The starting design is an antibody Fv modelled against the immunity factor for TNT from Mycolicibacterium.

Target: MNPLSPYRELMSWANRAGYSVTPTDQTNATVFWSDPGGEIRYYCRNEYGQRVSLTRVTREGPEELVLIAATNEVLQRYLIGRFGNVIRDELGLDVLRAPWTVDQVAEGYAVTDMGDDGCRALLRDGSVVAKAPEATLSLLTLVPLSHYMRLSIADLMDSFLDPHGAPLLENGHYA

Starting design: VH: EVQLVESGGGLVQPGGSLRLSCAASGFAFSASAMSWVRQAPGKGPEWVANISPLGLSTHYVDSVKGRFTISRDNAKNSLYLQMNSLRAEDTAVYYCARTDVDYGYMDYWGQGTLVTVSS VL: DIQMTQSPSSLSASVGDRVTVTCRASEFIDGYLNWYQQKPGKAPKVLIYATYVLQSGVPSRFSGSGSGTDFTLTISSLQPEDFATYYCQQSFKKPWTFGQGTKLEIK

Here is the predicted structure of the unmutated complex.
Amino acid sequence: MNPLSPYRELMSWANRAGYSVTPTDQTNATVFWSDPGGEIRYYCRNEYGQRVSLTRVTREGPEELVLIAATNEVLQRYLIGRFGNVIRDELGLDVLRAPWTVDQVAEGYAVTDMGDDGCRALLRDGSVVAKAPEATLSLLTLVPLSHYMRLSIADLMDSFLDPHGAPLLENGHYA
Amino acid sequence: EVQLVESGGGLVQPGGSLRLSCAASGFAFSASAMSWVRQAPGKGPEWVANISPLGLSTHYVDSVKGRFTISRDNAKNSLYLQMNSLRAEDTAVYYCARTDVDYGYMDYWGQGTLVTVSS
Amino acid sequence: DIQMTQSPSSLSASVGDRVTVTCRASEFIDGYLNWYQQKPGKAPKVLIYATYVLQSGVPSRFSGSGSGTDFTLTISSLQPEDFATYYCQQSFKKPWTFGQGTKLEIK
Repeated sequence: MNPLSPYRELMSWANRAGYSVTPTDQTNATVFWSDPGGEIRYYCRNEYGQRVSLTRVTREGPEELVLIAATNEVLQRYLIGRFGNVIRDELGLDVLRAPWTVDQVAEGYAVTDMGDDGCRALLRDGSVVAKAPEATLSLLTLVPLSHYMRLSIADLMDSFLDPHGAPLLENGHYA
Repeated sequence: EVQLVESGGGLVQPGGSLRLSCAASGFAFSASAMSWVRQAPGKGPEWVANISPLGLSTHYVDSVKGRFTISRDNAKNSLYLQMNSLRAEDTAVYYCARTDVDYGYMDYWGQGTLVTVSS
Repeated sequence: DIQMTQSPSSLSASVGDRVTVTCRASEFIDGYLNWYQQKPGKAPKVLIYATYVLQSGVPSRFSGSGSGTDFTLTISSLQPEDFATYYCQQSFKKPWTFGQGTKLEIK
């Protein structure tokens, strides 16, 4: 079975950002693809254990790693944020302020230095929650994700629709 | 290969109109926000307008509000700037640029089209 | 509108030098600061976004730092191809605004 078996709310969310969802393709991946033509494709795949991977392909480029998540619920939160920023832009809302430095990681979480695998890891109580590639880009992926982890999926979606980012943000600050 | 090609520039009198076009290819146009940025001779760039990927929201610099209209046709991979009531201070090279929705940087720019507003 | 002030306005340096360009915002912009390089007759090219994130294909000798209102672009070892004008741009609040530029000349 695919790693993100159709979650109705995530599919609708992706559609609002201009993406269609193929629940299971020929490679047994869930695919989010840009309308029209599928020129951007995100592939979600089961890995060993409960881990799931997210890769991205553009028409001209190779398949590139975006995130390795410890569970599908971690990956769903990343995708809510990824598509949520597009939804906010379509609504004409202000940019949702994102934490962007290591010292802004959510309480109870830590981000590692670059490992030999070319990734940083987001840790919770010493356990890997997610990994992301690239020395600087990985911080823009993992630090916001640490804050997304503190909310339910519904509350996270509500945050991207709220003009002030509540409840993710409280009075302009991360909760 | 990402390509953005602007056209429609030229010489126009004050109070006149021009319509700029930008033909996009080699990337997912409908998944990208787009901007118009202008650069007057000897000056730095000035962001003019942007439009969201699906076209549902637009924003403008105050000096062009009510005179300029940004639009897109995702079926034709095309971005447009309708410029009305042109003024001498609108004289610049106009670039279309692919724009990041998260951090608002423009990662690919066309070669530009020159607009000259002069009597 | 948020005003972006760059310094110096022009700079001459030799190949191999460490070069620093600064950018100051008139109000808080968090980390929403992008850096561009523009060569004569060409469109600007993004080097760095979100203060410190290096765009794909940009040499590692370029780096960015800062926060809030004060930002720096650094070239650790200047190369001949780095002759250009450099612009900062804030994307915290629309209208997005650019600095007036720093022209870097190679001796």

However plausible they seem, the structures and binding effects described here are computed, not measured. Numbering is sequential along each chain. Antibody residues are marked VH or VL, and unmarked residues belong to the target.

CDR-H2 sits over the acidic helix residues Asp89 and Glu90, while CDR-H1 reaches Asp35, Glu39 and Ile40. In CDR-H3, VH Asp102 forms a salt bridge with Arg82. The VL loops cover the stretch from Val95 to Trp100 and a helical patch of Thr136, Leu137 and Leu140.

Q: VH Ser30 hydrogen-bonds to the Asp35 backbone, while VH Gly26 and VL Gly31 graze Glu60 and Trp100, respectively. What does VH G26L/S30A with VL G31D do?

A: The variant is predicted to bind worse than the starting design, which remains the baseline. VL Asp31 rests against Trp100, but the new VH residues make only faint contact. Losing the serine's hydrogen bond may contribute, as may lost contacts with Leu140 and between VL Asp30 and Trp100.

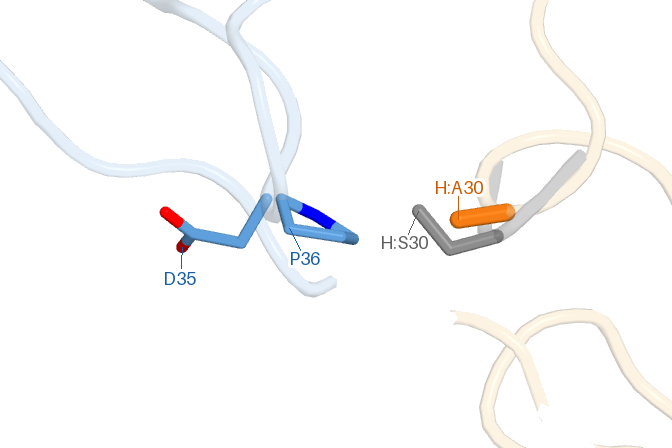
VH S30A is shown near Asp35 and Pro36, with the old side chain gray, the new one orange and target residues blue. Throughout, dashed lines are the polar contacts of just the one model drawn; the text counts only contacts that most of the models share.

Q: VH Ser57 lies against Glu90, and VL Thr51 against Trp100. How does VH S57F with VL T51V fare?

A: It is predicted to bind far worse, and the antibody cannot be placed reliably. Phenylalanine may crowd the Glu90 site, although either change could be responsible.

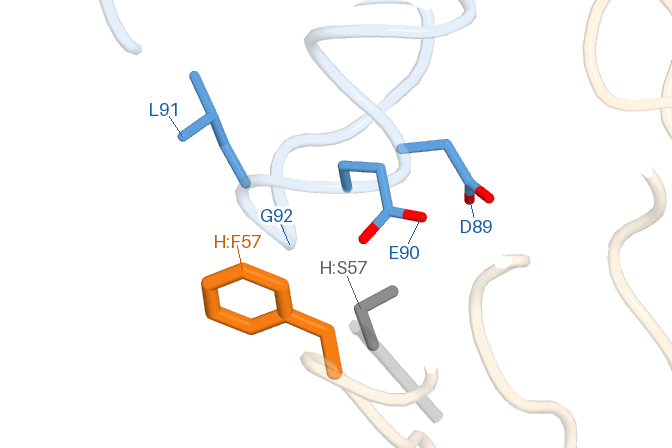
VH S57F is shown beside Asp89, Glu90, Leu91 and Gly92.

Q: What follows from VH S30E/S57I, which replaces the serines contacting Asp35 and Glu90?

A: Predicted binding is far worse, with no dependable pose. Glutamate near acidic Asp35 could be repelled, and branched isoleucine may fit poorly beside Glu90.

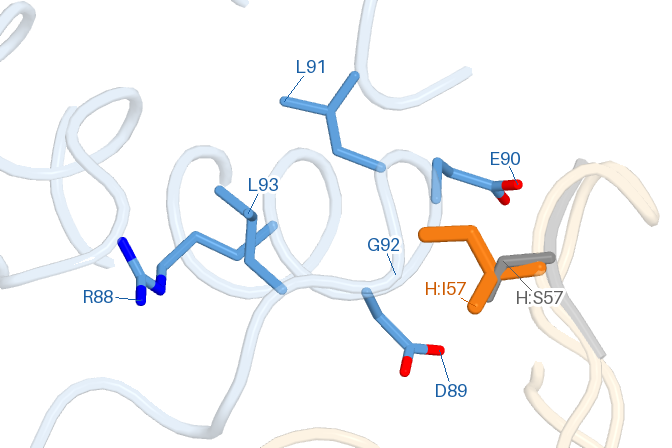
VH S57I is laid onto the baseline pose near target residues Arg88 to Leu93.

Q: VH S57K with VL G31V replaces the serine against Glu90 and the glycine skimming Trp100. What is the effect?

A: This pair is also predicted to bind far worse. Lysine might seem suited to an acidic patch, but without a trustworthy pose, contacts cannot explain the result.

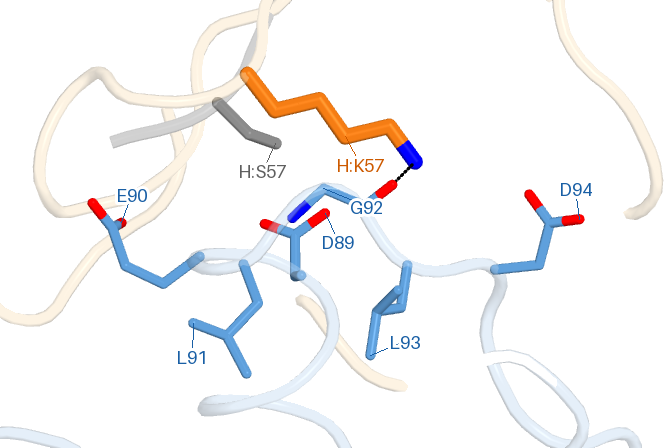
VH S57K appears alongside target residues Asp89 to Asp94.

Q: VH Gly55 just reaches Glu90, and VL Val53 nestles against Thr136, Leu137 and Leu140. What about VH G55K with VL V53H?

A: The variant is predicted to bind far worse. The histidine keeps those contacts and hydrogen-bonds to Thr136, but the lysine hardly engages Glu90, and VL Tyr52 loses Leu139. Perhaps the loop needs glycine's flexibility, or the leucines favor a nonpolar partner.

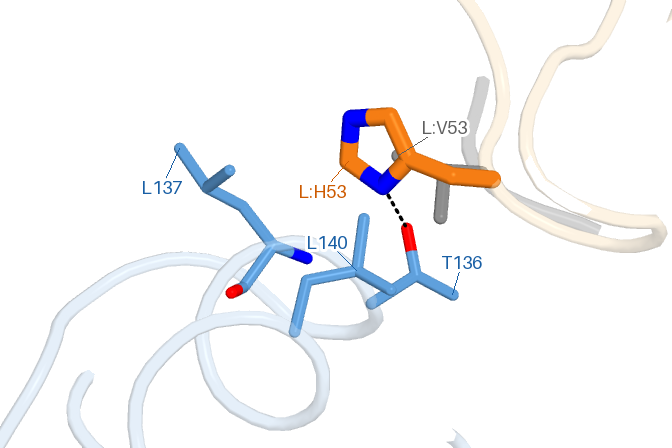
VL V53H is shown with Thr136, Leu137 and Leu140.

Q: VL Thr51 contacts Trp100, and VL Ser91 brushes Val95. How does VL T51V/S91L compare with the baseline?

A: Far worse binding is predicted, and no reliable arrangement emerges. Both changes remove hydroxyl groups that might support the loops. T51V has now appeared in two poor variants, though never alone.

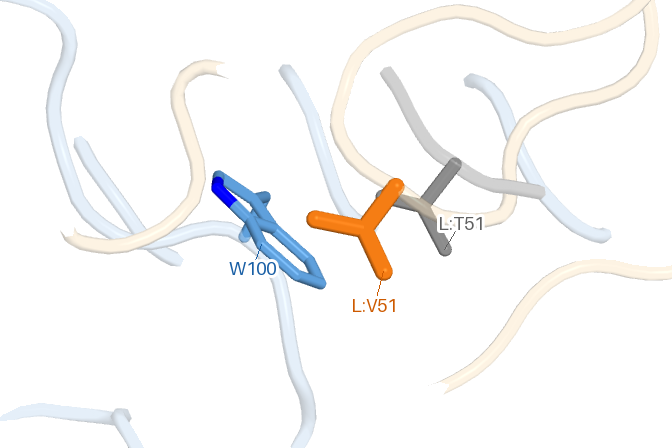
VL T51V is shown next to Trp100.

Q: VH Pro53 lightly contacts Val86, Asp89 and Glu90, while VH Leu56 leans on Glu90 and bonds to it through its backbone. What does VH P53A/L56Y do?

A: It is predicted to bind about the same, so the baseline stays. VH Ala53 gains a backbone hydrogen bond to Glu90, and VH Tyr56 keeps the leucine's contacts. The loss of contact between VH Leu54 and Gly18 may offset the gain.

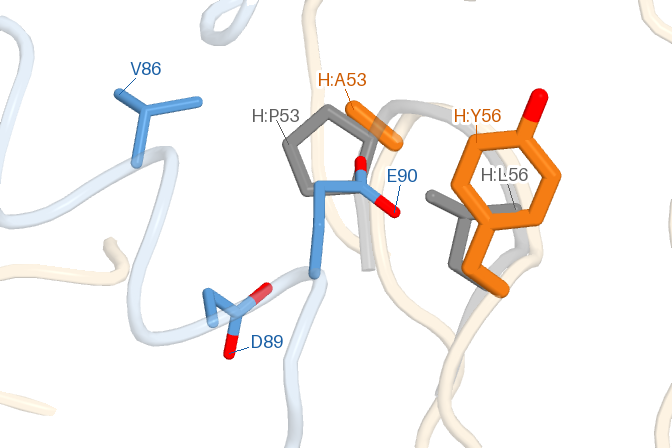
VH P53A/L56Y is shown with Val86, Asp89 and Glu90.

Q: VH Leu54 touches Gly18 and Glu90, with a backbone hydrogen bond to the latter, and VL Gly31 grazes Trp100. What comes of VH L54F with VL G31N?

A: Predicted binding is essentially unchanged, and neither change is kept. The phenylalanine also reaches Ala17, and the asparagine settles against Trp100. Contacts lost elsewhere with Val86, Trp100 and Leu139 may cancel these additions.

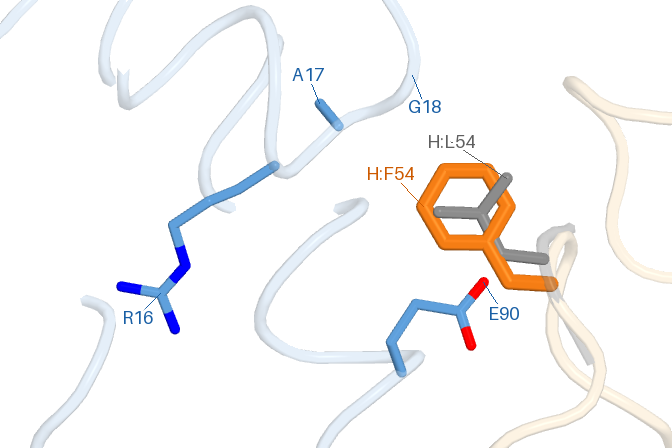
VH L54F appears with Arg16, Ala17, Gly18 and Glu90.

Q: VH L54N with VL L54M replaces the VH leucine against Gly18 and Glu90 and a VL leucine at the edge of Thr136. What happens?

A: The variant is predicted to bind far worse, and its placement is uncertain. Since phenylalanine is tolerated, VH position 54 may need a hydrophobic side chain, though the methionine could also matter.

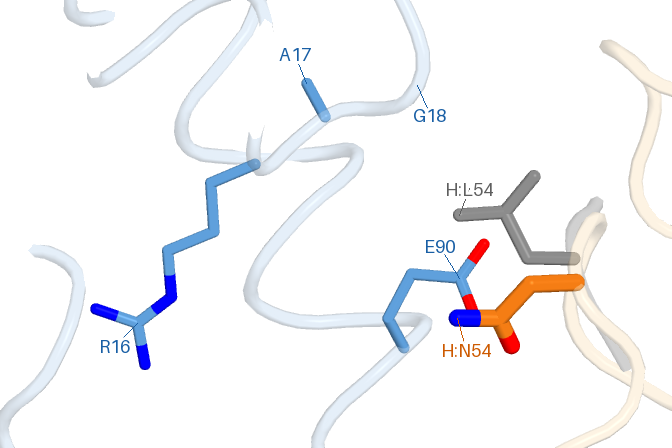
VH L54N is shown near Arg16, Ala17, Gly18 and Glu90.

Q: VH Leu56 contacts Glu90, while VL Lys94 scarcely reaches Asp89. How does VH L56R with VL K94R fare?

A: It is predicted to bind better and becomes the baseline. VH Arg56 keeps the leucine's contacts, while VL Arg94 forms salt bridges with Asp89 and Asp94. VH His59 also gains a hydrogen bond to the Gly92 backbone. Arginine's broad charged tip spanning the aspartates is a plausible cause, but neither change is tested alone.

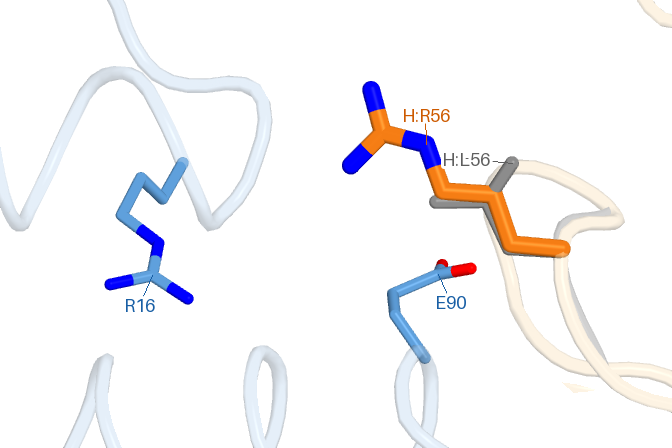
VH L56R is shown with Arg16 and Glu90.

Q: VH Ser52 sits against Asp89 and hydrogen-bonds to Glu90, and VH Ser57 now bonds to the Asp89 backbone. What does VH S52P/S57K do?

A: Worse binding is predicted. The proline still touches both acids, and the lysine lies along Glu90, Leu91 and Gly92. The lost serine hydrogen bonds may outweigh a new one from the VH Gly55 backbone to Glu90.

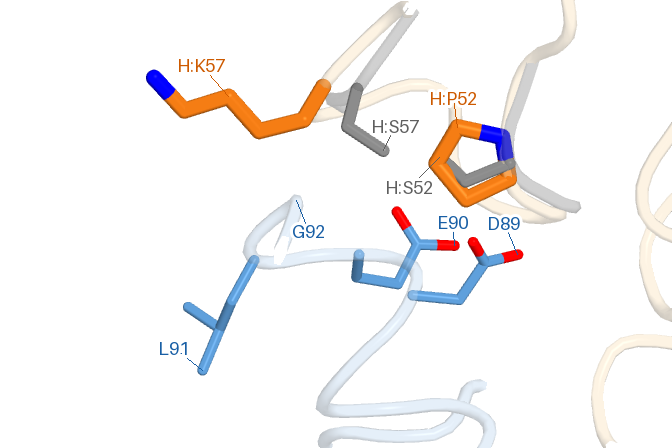
VH S52P/S57K appears beside target residues Asp89 to Gly92.

Q: VH S52T with VL G31T puts threonine in place of the serine bonded to Glu90 and the glycine near Trp100. What is the result?

A: This variant is predicted to bind far worse and has no credible pose. Threonine retains serine's hydroxyl, but its branch close to the backbone may be hard to accommodate at either site.

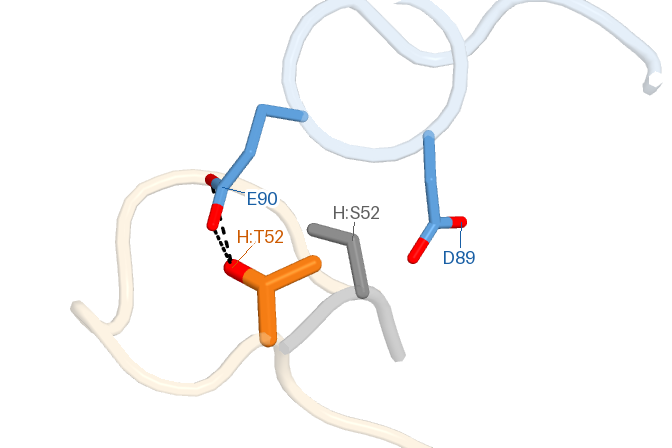
VH S52T is shown with Asp89 and Glu90.

Q: VH Ala28 rests on Glu39 and Ile40, VH Ser57 bonds to the Asp89 backbone, and VL Gly31 skims Trp100. What about VH A28P/S57A with VL G31R?

A: The variant is predicted to bind better, and all three changes carry forward. VH Pro28 additionally reaches Thr58 and Arg59, VH Ala57 fits against Glu90, and VL Arg31 lies on Ala98 and Trp100. Broader contact probably helps, though the credit cannot be divided.

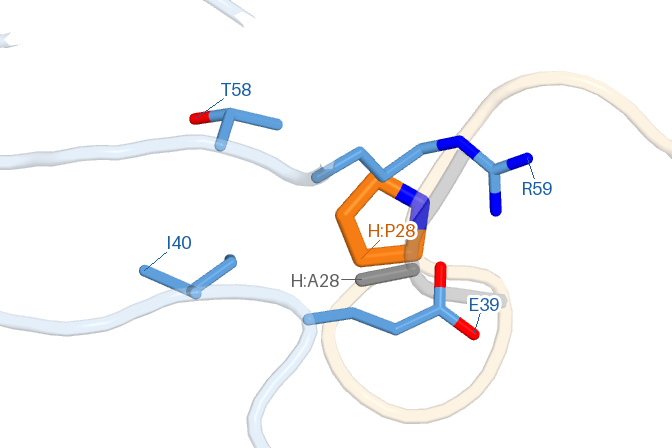
VH A28P is shown among Glu39, Ile40, Thr58 and Arg59.

Q: With VH Ala57 against Glu90 and VL Arg31 on Ala98 and Trp100, what follows from VH A57T with VL R31K?

A: Predicted binding is far worse. The threonine bonds to the Glu90 backbone and touches Gly92, while the lysine keeps Trp100 but loses Ala98. VH His59 and VL Arg94 lose hydrogen bonds to the Gly92 and Leu93 backbones, suggesting that modest extra bulk at VH position 57 may disturb its neighbors.

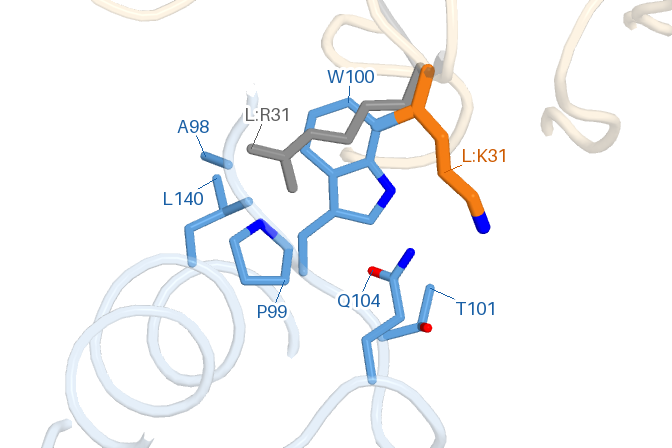
VL R31K appears with nearby target residues including Ala98, Pro99 and Trp100.

Q: VH Ser52 hydrogen-bonds to Glu90, and VH Val101 sits against Asn85, Val86 and Asp89. How does VH S52K/V101Q compare?

A: It is predicted to bind worse. The lysine forms salt bridges with Asp89 and Glu90, but the antibody adopts a different pose, with the glutamine only brushing Ser34, Glu39 and Ile40. The new charge pairs apparently do not make up for the original fit.

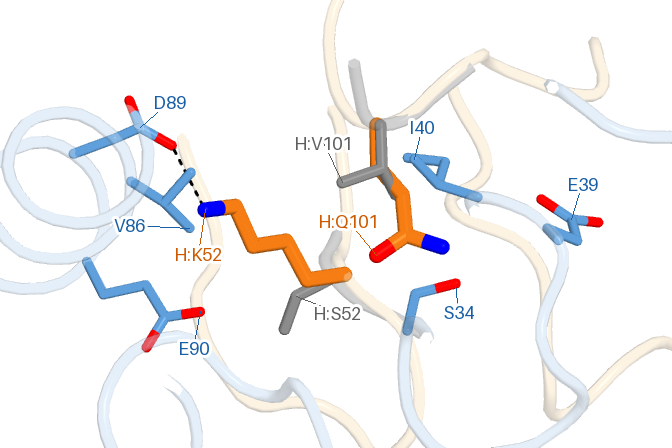
VH S52K/V101Q is shown near Glu39, Ile40, Asp89 and Glu90, with the baseline antibody laid onto the new pose.

Q: VH His59 hydrogen-bonds to the Gly92 backbone, and VH Tyr103 contacts Leu140. What does VH H59F/Y103L do?

A: The pair is predicted to bind far worse. Phenylalanine still touches Gly92 but cannot form the hydrogen bond, and the leucine meets Trp100 instead of Leu140. VL Arg94 also loses its bond to Leu93, so a looser hold on this target loop may be responsible.

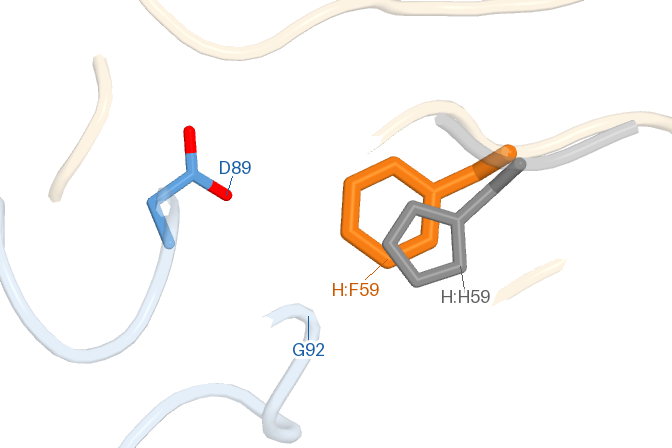
VH H59F is shown beside Asp89 and Gly92.

Q: VH Pro53 makes slight contact with Asp89 and Glu90, and VL Phe92 lies against Arg97. What comes of VH P53A with VL F92L?

A: The variant is predicted to bind better and becomes the baseline. VL Leu92 keeps the Arg97 contact, and VH Ala53 hydrogen-bonds to Glu90, probably through the backbone NH that proline lacks. Some packing elsewhere against Asn85 and Arg97 is lost. Because P53A gives no net gain alongside VH L56Y, the partner change or the newer baseline may matter.

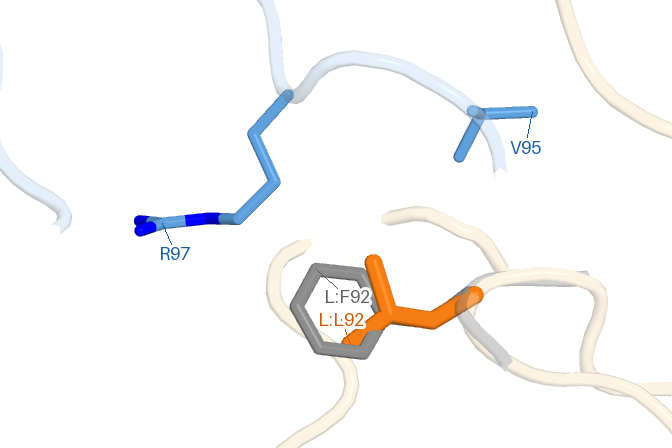
VL F92L is shown with Val95 and Arg97.

This last variant is the best overall, carrying VH A28P/P53A/L56R/S57A and VL G31R/F92L/K94R. It is predicted to bind far better than the starting design, and its interface is modelled with confidence.

Final design: VH: EVQLVESGGGLVQPGGSLRLSCAASGFPFSASAMSWVRQAPGKGPEWVANISALGRATHYVDSVKGRFTISRDNAKNSLYLQMNSLRAEDTAVYYCARTDVDYGYMDYWGQGTLVTVSS VL: DIQMTQSPSSLSASVGDRVTVTCRASEFIDRYLNWYQQKPGKAPKVLIYATYVLQSGVPSRFSGSGSGTDFTLTISSLQPEDFATYYCQQSLKRPWTFGQGTKLEIK

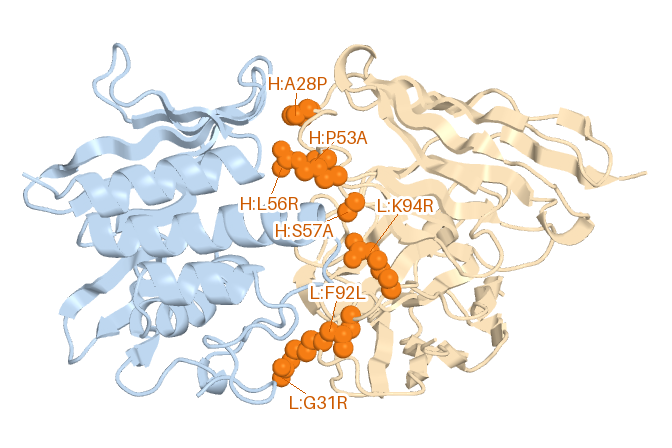
The final complex is shown with the target pale blue, the antibody pale orange and the side chains that differ from the start as orange spheres.

The predictions favor a binder that surrounds Glu90 with hydrogen bonds from VH Ser52 and the CDR-H2 backbone. That loop appears to suit alanine at VH 53, a hydrophobic residue at VH 54 and a small one at VH 57, while VH 56 accepts varied side chains. VL Arg94 pairs with Asp89 and Asp94, VH His59 holds the Gly92 backbone, and acidic VH Asp102 and VL Asp30 meet Arg82 and Arg97. Packing comes from VH Pro28 near Ile40, VL Leu92 on Arg97, VL Arg31 and VL Tyr32 on Trp100, and VH Tyr103 and VL Val53 on Leu140.

The predictions disfavor variants with bulky or branched residues at VH 57, replacements for VH Ser52, valine at VL 51, or a lost hydrogen bond at VH 59. Polar replacements for VH Leu54, VH Val101 and VL Val53 also accompany worse predicted binding. Every variant combines changes, so these preferences are inferences, but they suggest that positive charge near the acidic patch helps only where the surrounding fit is preserved.